# Tuning a nanobody against HxsD

The target is the His-Xaa-Ser system protein HxsD from Alphaproteobacteria.

Target sequence: MTNLGGGIVVDFAEGLFAPEAFKRAAYALMARASVTIEPKDGWISCRLAPVGEQDLAALEADFRREVLDQDLRISTERDTEGVRNLILGLAFSRVGSDG

Starting nanobody, numbered sequentially along the chain: QVKLQQSGGGLVQPGGSLRLSCAASESLFSIKKRGWYRQAPGNQRELVATITSRGIINYADSVKGRFTISRDNAKNTVYLQMNNLEPGDTAVYYCNLTVQRDRFVSSKYWGQGTQVTVSS

Computed backbone of the complex, before any changes:
């Protein structure tokens, strides 16, 4: 944390993405960067310390894309669960009255 | 390939001057702000100076009147001219570029750091 040399910090507005999306993105890129995630004054601050020589702009773009991709996956998982639960609820609500 | 390469710095006597440079190897789109920060051993990193894309400049009180931030957009370079240096200016100086991707996402690129030592 005292060594910022040659790295990137990507700040995302708090609440923009699911908190787990940042962790999943960090894991997906662990071969290319060590990622530290911390909340900071209304932002989620992600510090990327490159492993070896990296194109910093490419690393940053790939991380941003990964966060978005992981957030979409989380949302899809949640929406699919919600539809399934609604279907089960409707099935049970038909008992005795709707036939 | 994008890298921030810092140059300048070194050992100087009190009252002396140094000019720090920080060049991006390629253009970065949407640069909102360029800045210089410093960190002395055992201290938190502190803001020294910033210049926005619109040319708005801000200095830390401790360096006003002695330090000047400037930029050369054609060379993708930001500078820090440091005059009348004092021992308290001894630190590792880091350049920083802030890129605004949208109102919800910003990215800060950091240089490798340049040692400035002011001693008699």
């Amino acid at each position: 944390m005292t060594n910022l040399g040659g790295g990137i910090v990507v700040d995302f507005a708090e609440g923009l993405f699911a908190p787990e999306a940042f962790k999943r993105a960090a894991y997906a890129l662990m071969a290319r960067a060590s990622v530290t995630i911390e909340p900071k004054d209304g932002w989620i601050s992600c510090r990327l310390a490159p492993v070896g020589e990296q194109d910093l702009a490419a690393l940053e773009a790939d991380f941003r894309r990964e966060v978005l991709d992981q957030d979409l996956r989380i949302s899809t998982e949640r929406d699919t669960e919600g539809v399934r639960n609604l279907i089960l609820g409707l099935a049970f609500s038909r008992v005795g009255s709707d036939g | 390939q994008v890298k921030l390469q810092q140059s300048g710095g070194g050992l100087v006597q009190p009252g002396g001057s140094l000019r720090l440079s920080c060049a991006a190897s390629e253009s970065l789109f949407s640069i909102k702000k360029r800045g210089w920060y410093r960190q002395a051993p055992g201290n938190q990193r502190e803001l020294v100076a910033t210049i926005t894309s619109r040319g708005i400049i801000n200095y830390a009180d401790s360096v006003k009147g002695r330090f000047t931030i400037s930029r050369d957009n054609a060379k993708n370079t930001v500078y820090l001219q440091m005059n009348n240096l004092e021992p308290g200016d001894t630190a590792v100086y880091y350049c920083n570029l802030t890129v605004q991707r949208d109102r919800f996402v910003s990215s800060k690129y950091w240089g490798q750091g340049t040692q400035v030592t002011v001693s008699s």

Every structure and binding effect described here is a computational prediction, not a measurement.

## 1. S106R

Does S106R strengthen the nanobody's hold on the target?

Prediction: No, binding stays roughly where it was, so the starting design remains the reference, the best so far.

In the binder's CDR3 loop, S106 makes a backbone hydrogen bond to target D11. Arginine keeps it, adds a salt bridge to D11 and rests against target W43. These contacts look favorable and leave the lack of gain unexplained.

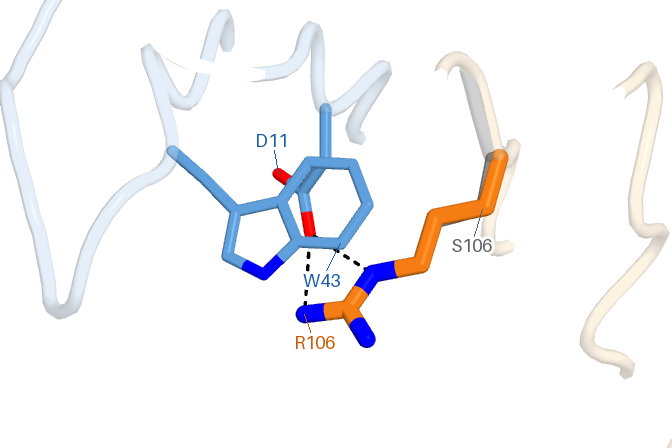
S106R beside target D11 and W43, with the old side chain gray, the new one orange and target residues blue. Here and below, any dashes link polar atoms that lie close in one sampled model; the description keeps to bonds found in a majority of the models.

## 2. S106Y and K108W

Would S106Y with K108W be worth keeping?

Prediction: No, binding declines sharply.

The variant cannot be placed reliably on the target. In the reference, binder K108 forms a salt bridge with target D11, which bulky, neutral tryptophan cannot supply. That is a plausible cause, though the two changes are not separated.

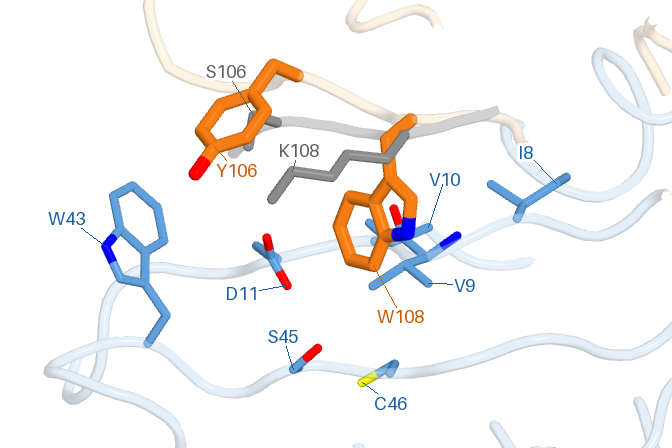
K108W and S106Y overlaid on the reference pose, near target V9, D11 and W43.

## 3. R101N, R103K, S106D and S107T

Is the variant with R101N, R103K, S106D and S107T a tighter or a looser binder than the reference?

Prediction: Much looser.

No dependable binding arrangement emerges. Binder R101 had a salt bridge to target E60, S107 had a hydrogen bond to the same residue, and R103 only grazed target W43. Aspartate at 106 might be repelled by target D11, but any of the four changes could contribute.

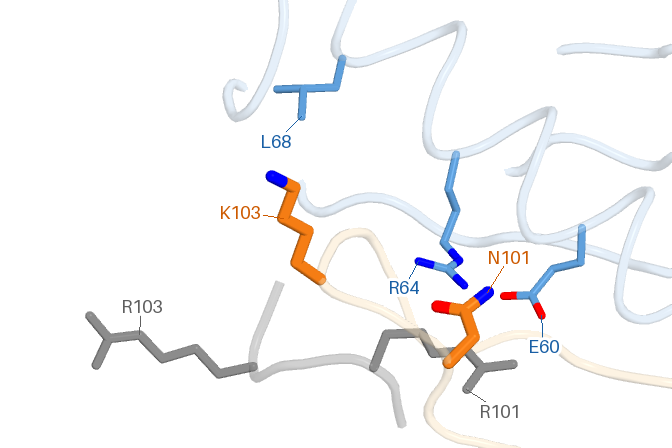
R101N and R103K overlaid on the reference pose, near target E60, R64 and L68.

## 4. V105I and S106Y

Do V105I and S106Y together strengthen binding?

Prediction: Yes, and this variant becomes the reference.

Binder V105 lay against target F12 and R64, whereas the larger isoleucine meets F12 and L16. Binder Y106 keeps the backbone bond to target D11 and leans on W43. Added hydrophobic contact may explain the gain, which comes despite losing the salt bridge between binder K3 and target E53. Neither change can take sole credit, but tyrosine can evidently fit at 106, which casts suspicion on K108W in variant 2.

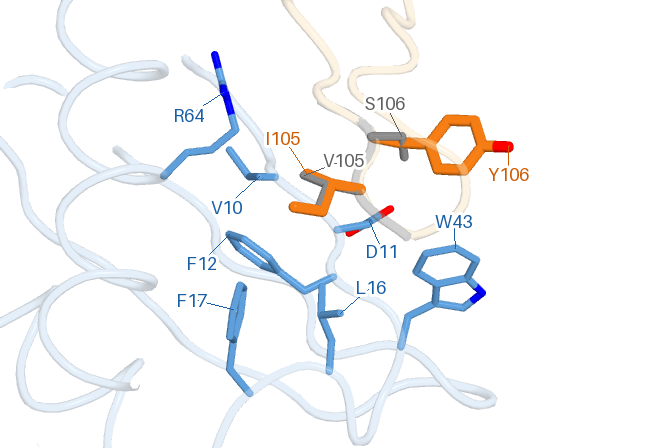
V105I and S106Y with target D11, F12, L16 and W43.

## 5. F104Y

Would F104Y be worth adopting?

Prediction: Not especially; binding barely changes, and the reference stands.

Either ring at binder position 104 sits against target A13 and L16, with a backbone hydrogen bond to A13. The added hydroxyl finds no new partner.

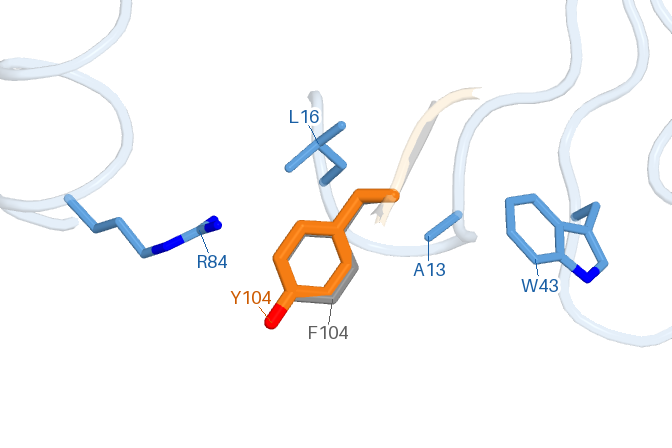
F104Y beside target A13 and L16.

## 6. R101K, F104L, S107A and K108S

Do R101K, F104L, S107A and K108S make a tighter or a looser binder?

Prediction: Far looser.

The modelled complex is too uncertain to show new contacts. Alanine at binder 107 cannot offer a hydroxyl to target E60, and serine at 108 cannot form a salt bridge with target D11. Those losses may matter, but their effects are mixed with those of the other two changes.

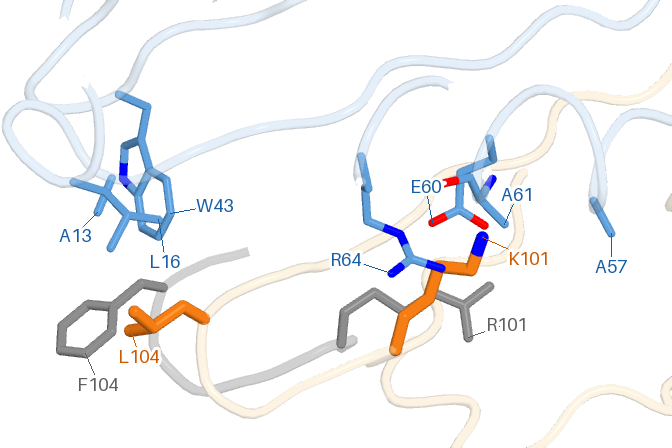
F104L and R101K overlaid on the reference pose, near target A13, L16, E60 and R64.

## 7. F104Y, Y106R, K108R and Y109F

Does combining F104Y, Y106R, K108R and Y109F strengthen the hold on the target?

Prediction: Yes, binding strengthens, and all four changes enter the reference.

Binder R106 and R108 both form salt bridges with target D11, where only K108 did before. R108 also packs against target V9, and binder Y104 now reaches target F17. At binder 109, phenylalanine gives up tyrosine's hydrogen bond to target E60 but still touches I8 and E60.

Surrounding the acidic D11 with two arginines may help. Yet F104Y and an arginine at 106 each did little alone in earlier designs, so the credit belongs to the set.

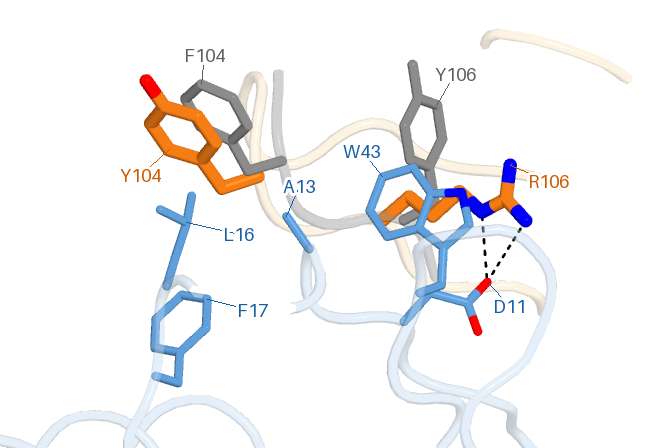
F104Y and Y106R with target D11, A13, L16, F17 and W43.

## 8. Y104I, I105Y, R106L and R108F

If Y104I, I105Y, R106L and R108F were adopted, would they be worth keeping?

Prediction: No, binding falls steeply.

No trustworthy pose is found. Both of the binder's positive partners for target D11 become hydrophobic, which could leave that charge stranded. Tyrosine may also crowd the space that binder I105 fills among target F12, F17, R64 and L68.

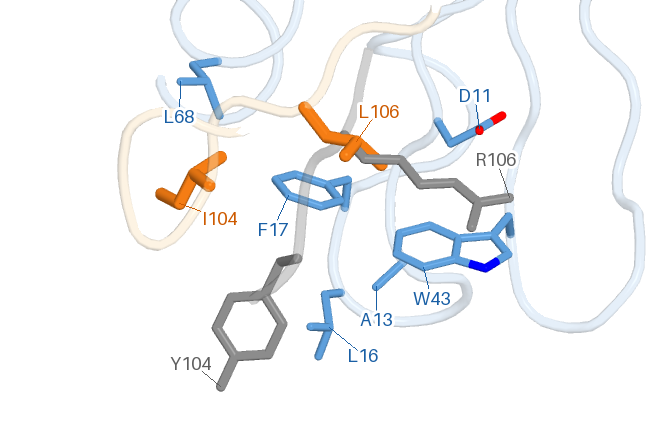
Y104I and R106L overlaid on the reference pose, near target D11, A13, F17 and W43.

## 9. R108K and F109Y

Relative to the reference, is the R108K and F109Y variant tighter or looser?

Prediction: Looser, so both changes are dropped.

Binder K108 retains the salt bridge to target D11 and the backbone bond to V9, but loses arginine's packing on V9. Binder Y109 touches target I8 and no longer E60. With the charge preserved, the poorer packing is a possible cause.

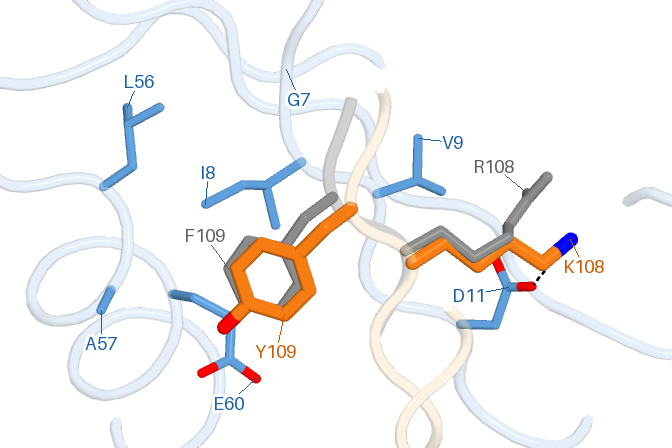
R108K and F109Y with target I8, V9, D11 and E60.

## 10. S107P

Does S107P strengthen binding?

Prediction: No, binding gets much weaker.

Proline at binder 107 still touches target E60, but serine's hydrogen bond to it is gone. The binder's neighboring residues, 106 and 108, pair with a target strand through their backbones, and proline's rigid ring suits such pairing poorly. Either the missing hydroxyl or backbone strain could account for the drop.

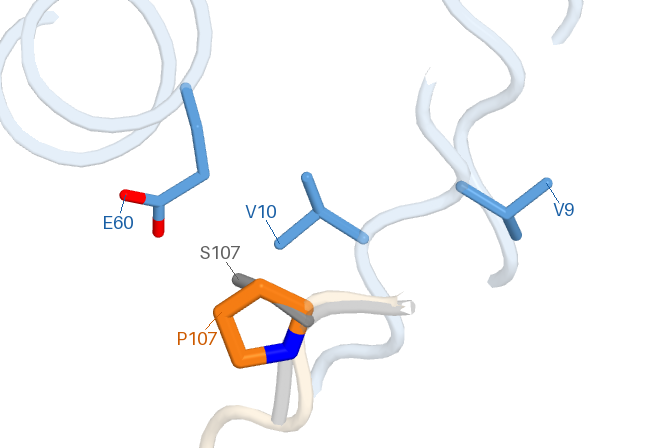
S107P beside target V9, V10 and E60.

## 11. R101K, Y104D, R108K and F109D

Would R101K, Y104D, R108K and F109D be worth keeping as a set?

Prediction: No, binding declines severely.

The variant has no convincing placement on the target. Aspartates replace two binder rings, one that lay on target A13, L16 and F17 and one on I8 and E60. Negative charge probably suits neither the hydrophobic surfaces nor E60, although the lysines may share the blame.

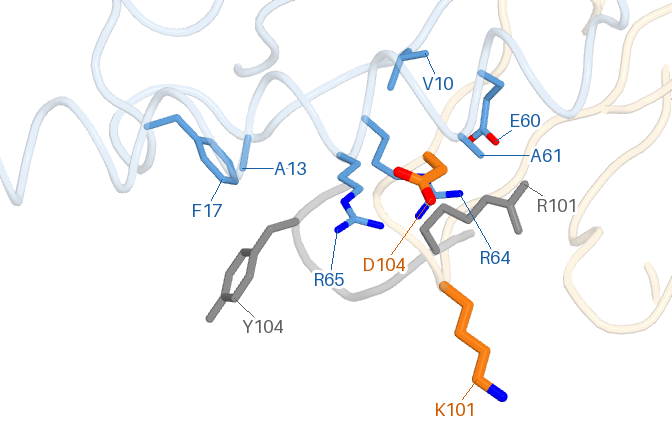
Y104D and R101K overlaid on the reference pose, near target A13, F17, E60 and R64.

## 12. F109P

Is the F109P variant a tighter or a looser binder?

Prediction: Looser, and the reference is kept.

Proline at binder 109 still meets target I8 but loses the contact with E60. Binder V2 and W110 also lose their packing on target A57 and G7, respectively. A small, rigid residue seems a poor filler for this gap between the target's strand and helix.

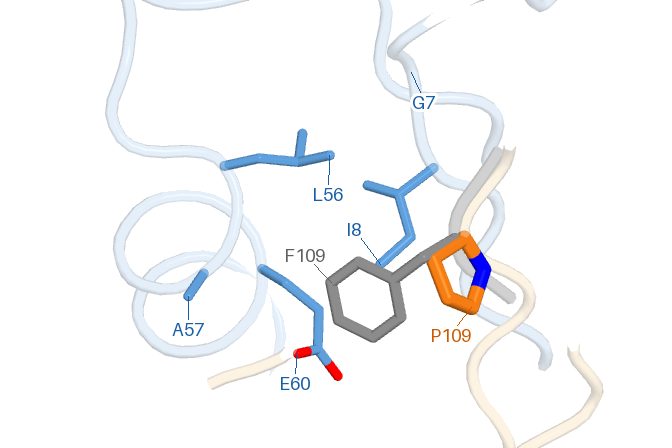
F109P with target G7, I8, A57 and E60.

## 13. R106Y and F109Y

Do R106Y and F109Y strengthen the nanobody's grip?

Prediction: No, binding gets weaker.

Binder Y106 stays against target W43 but gives up the salt bridge to D11. Binder Y109 gains a hydrogen bond to target E60, apparently too little to compensate. Variant 9 also carried F109Y and fared worse, hinting that phenylalanine is preferred, though this change is never tested alone.

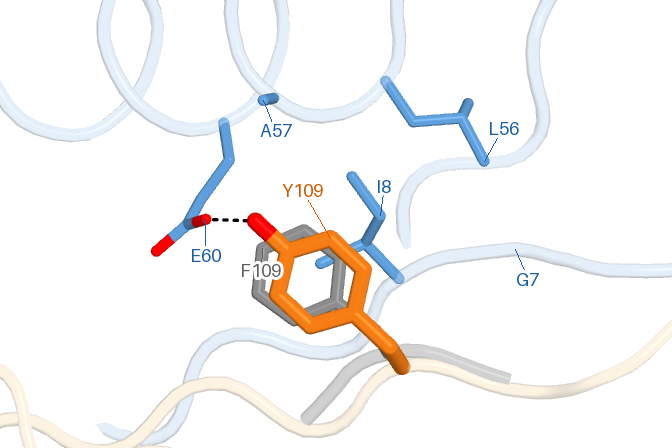
F109Y beside target I8, L56, A57 and E60.

## 14. I31V

Would I31V be worth keeping for binding purposes?

Prediction: Not especially; binding hardly moves, and the change is left out.

Binder position 31 lies in CDR1, where neither side chain makes lasting contact with the target. Removing a methyl group there would be expected to matter little.

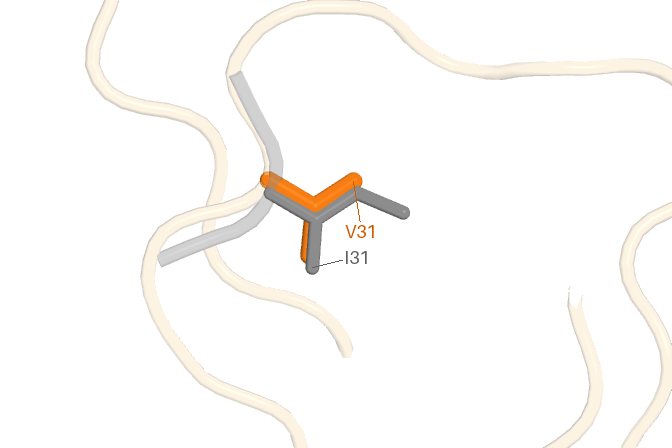
I31V, with no target residue near enough to draw.

## 15. R101W

Compared with the reference, does R101W bind more tightly or more loosely?

Prediction: More tightly, making this variant the reference.

Binder R101 formed a salt bridge with target E60, but also sat close to the positive target R64. Tryptophan hydrogen-bonds to E60 and packs against both residues. It probably helps by removing the repulsion while keeping a polar link and adding a broad, flat surface. As the only change, it earns the credit.

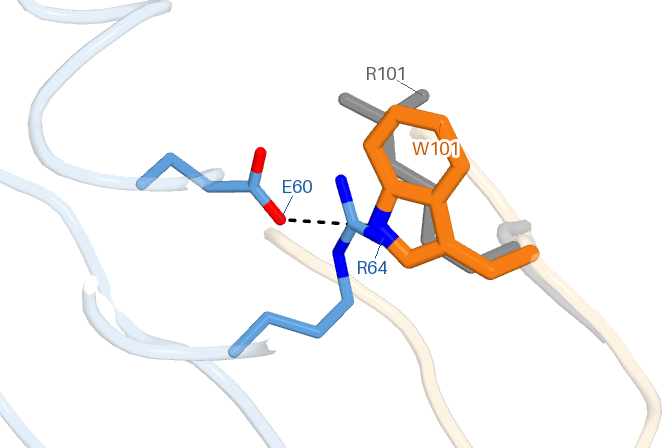
R101W beside target E60 and R64.

## 16. Y104R and F109M

Do Y104R and F109M strengthen binding?

Prediction: No, binding stays about level, and the reference holds.

Binder R104 keeps the backbone bond to target A13 and lies along L16 and F17, though it no longer packs on A13. Binder M109 retains target I8 and trades L56 and E60 for L4. Long side chains seem able to stand in for these two rings, at least together.

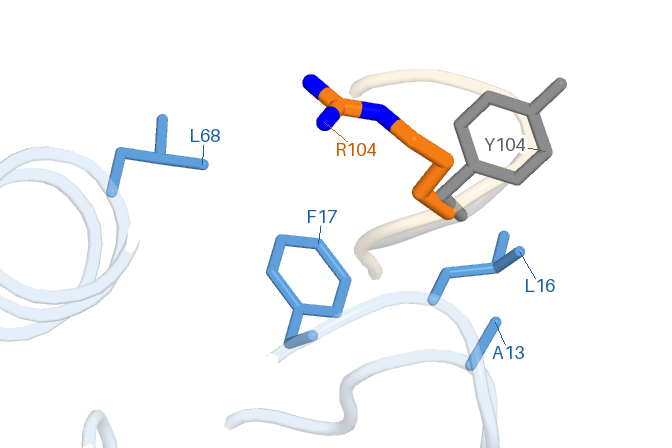
Y104R with target A13, L16, F17 and L68.

## What HxsD wants from a binder

The best design is variant 15, which differs from the start by R101W, F104Y, V105I, S106R, K108R and Y109F. It is predicted to bind far better than the starting nanobody, with a confidently modelled interface.

Final sequence: QVKLQQSGGGLVQPGGSLRLSCAASESLFSIKKRGWYRQAPGNQRELVATITSRGIINYADSVKGRFTISRDNAKNTVYLQMNNLEPGDTAVYYCNLTVQWDRYIRSRFWGQGTQVTVSS

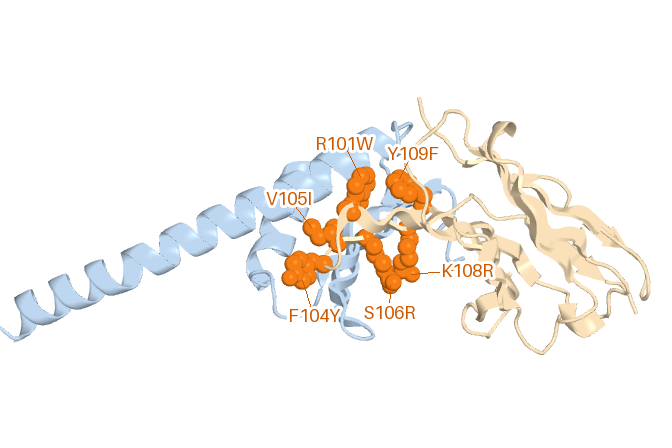
The final complex, with the target pale blue, the binder pale orange and side chains that differ from the start as orange spheres.

The predictions favor a CDR3 that runs alongside the target's strand. Binder residues 104, 106 and 108 make backbone hydrogen bonds to target A13, D11 and V9, and framework W110 and G111 extend the pairing to target G7 and G6.

Along this stretch of the binder, they favor arginines at 106 and 108 facing target D11, and isoleucine at 105 among target F12, F17, R64 and L68. Positions 104 and 109 suit rings or long side chains that can cover target L16 and F17, and target I8, respectively. These preferences come mostly from combined changes. Single changes give clearer support for tryptophan at 101, against target E60 and R64, and for serine over proline at 107, where it bonds to E60.

The predictions argue against proline at binder 107 or 109. More tentatively, they disfavor acidic residues at 104, 106 or 109, and any loss of the positive charge at 108.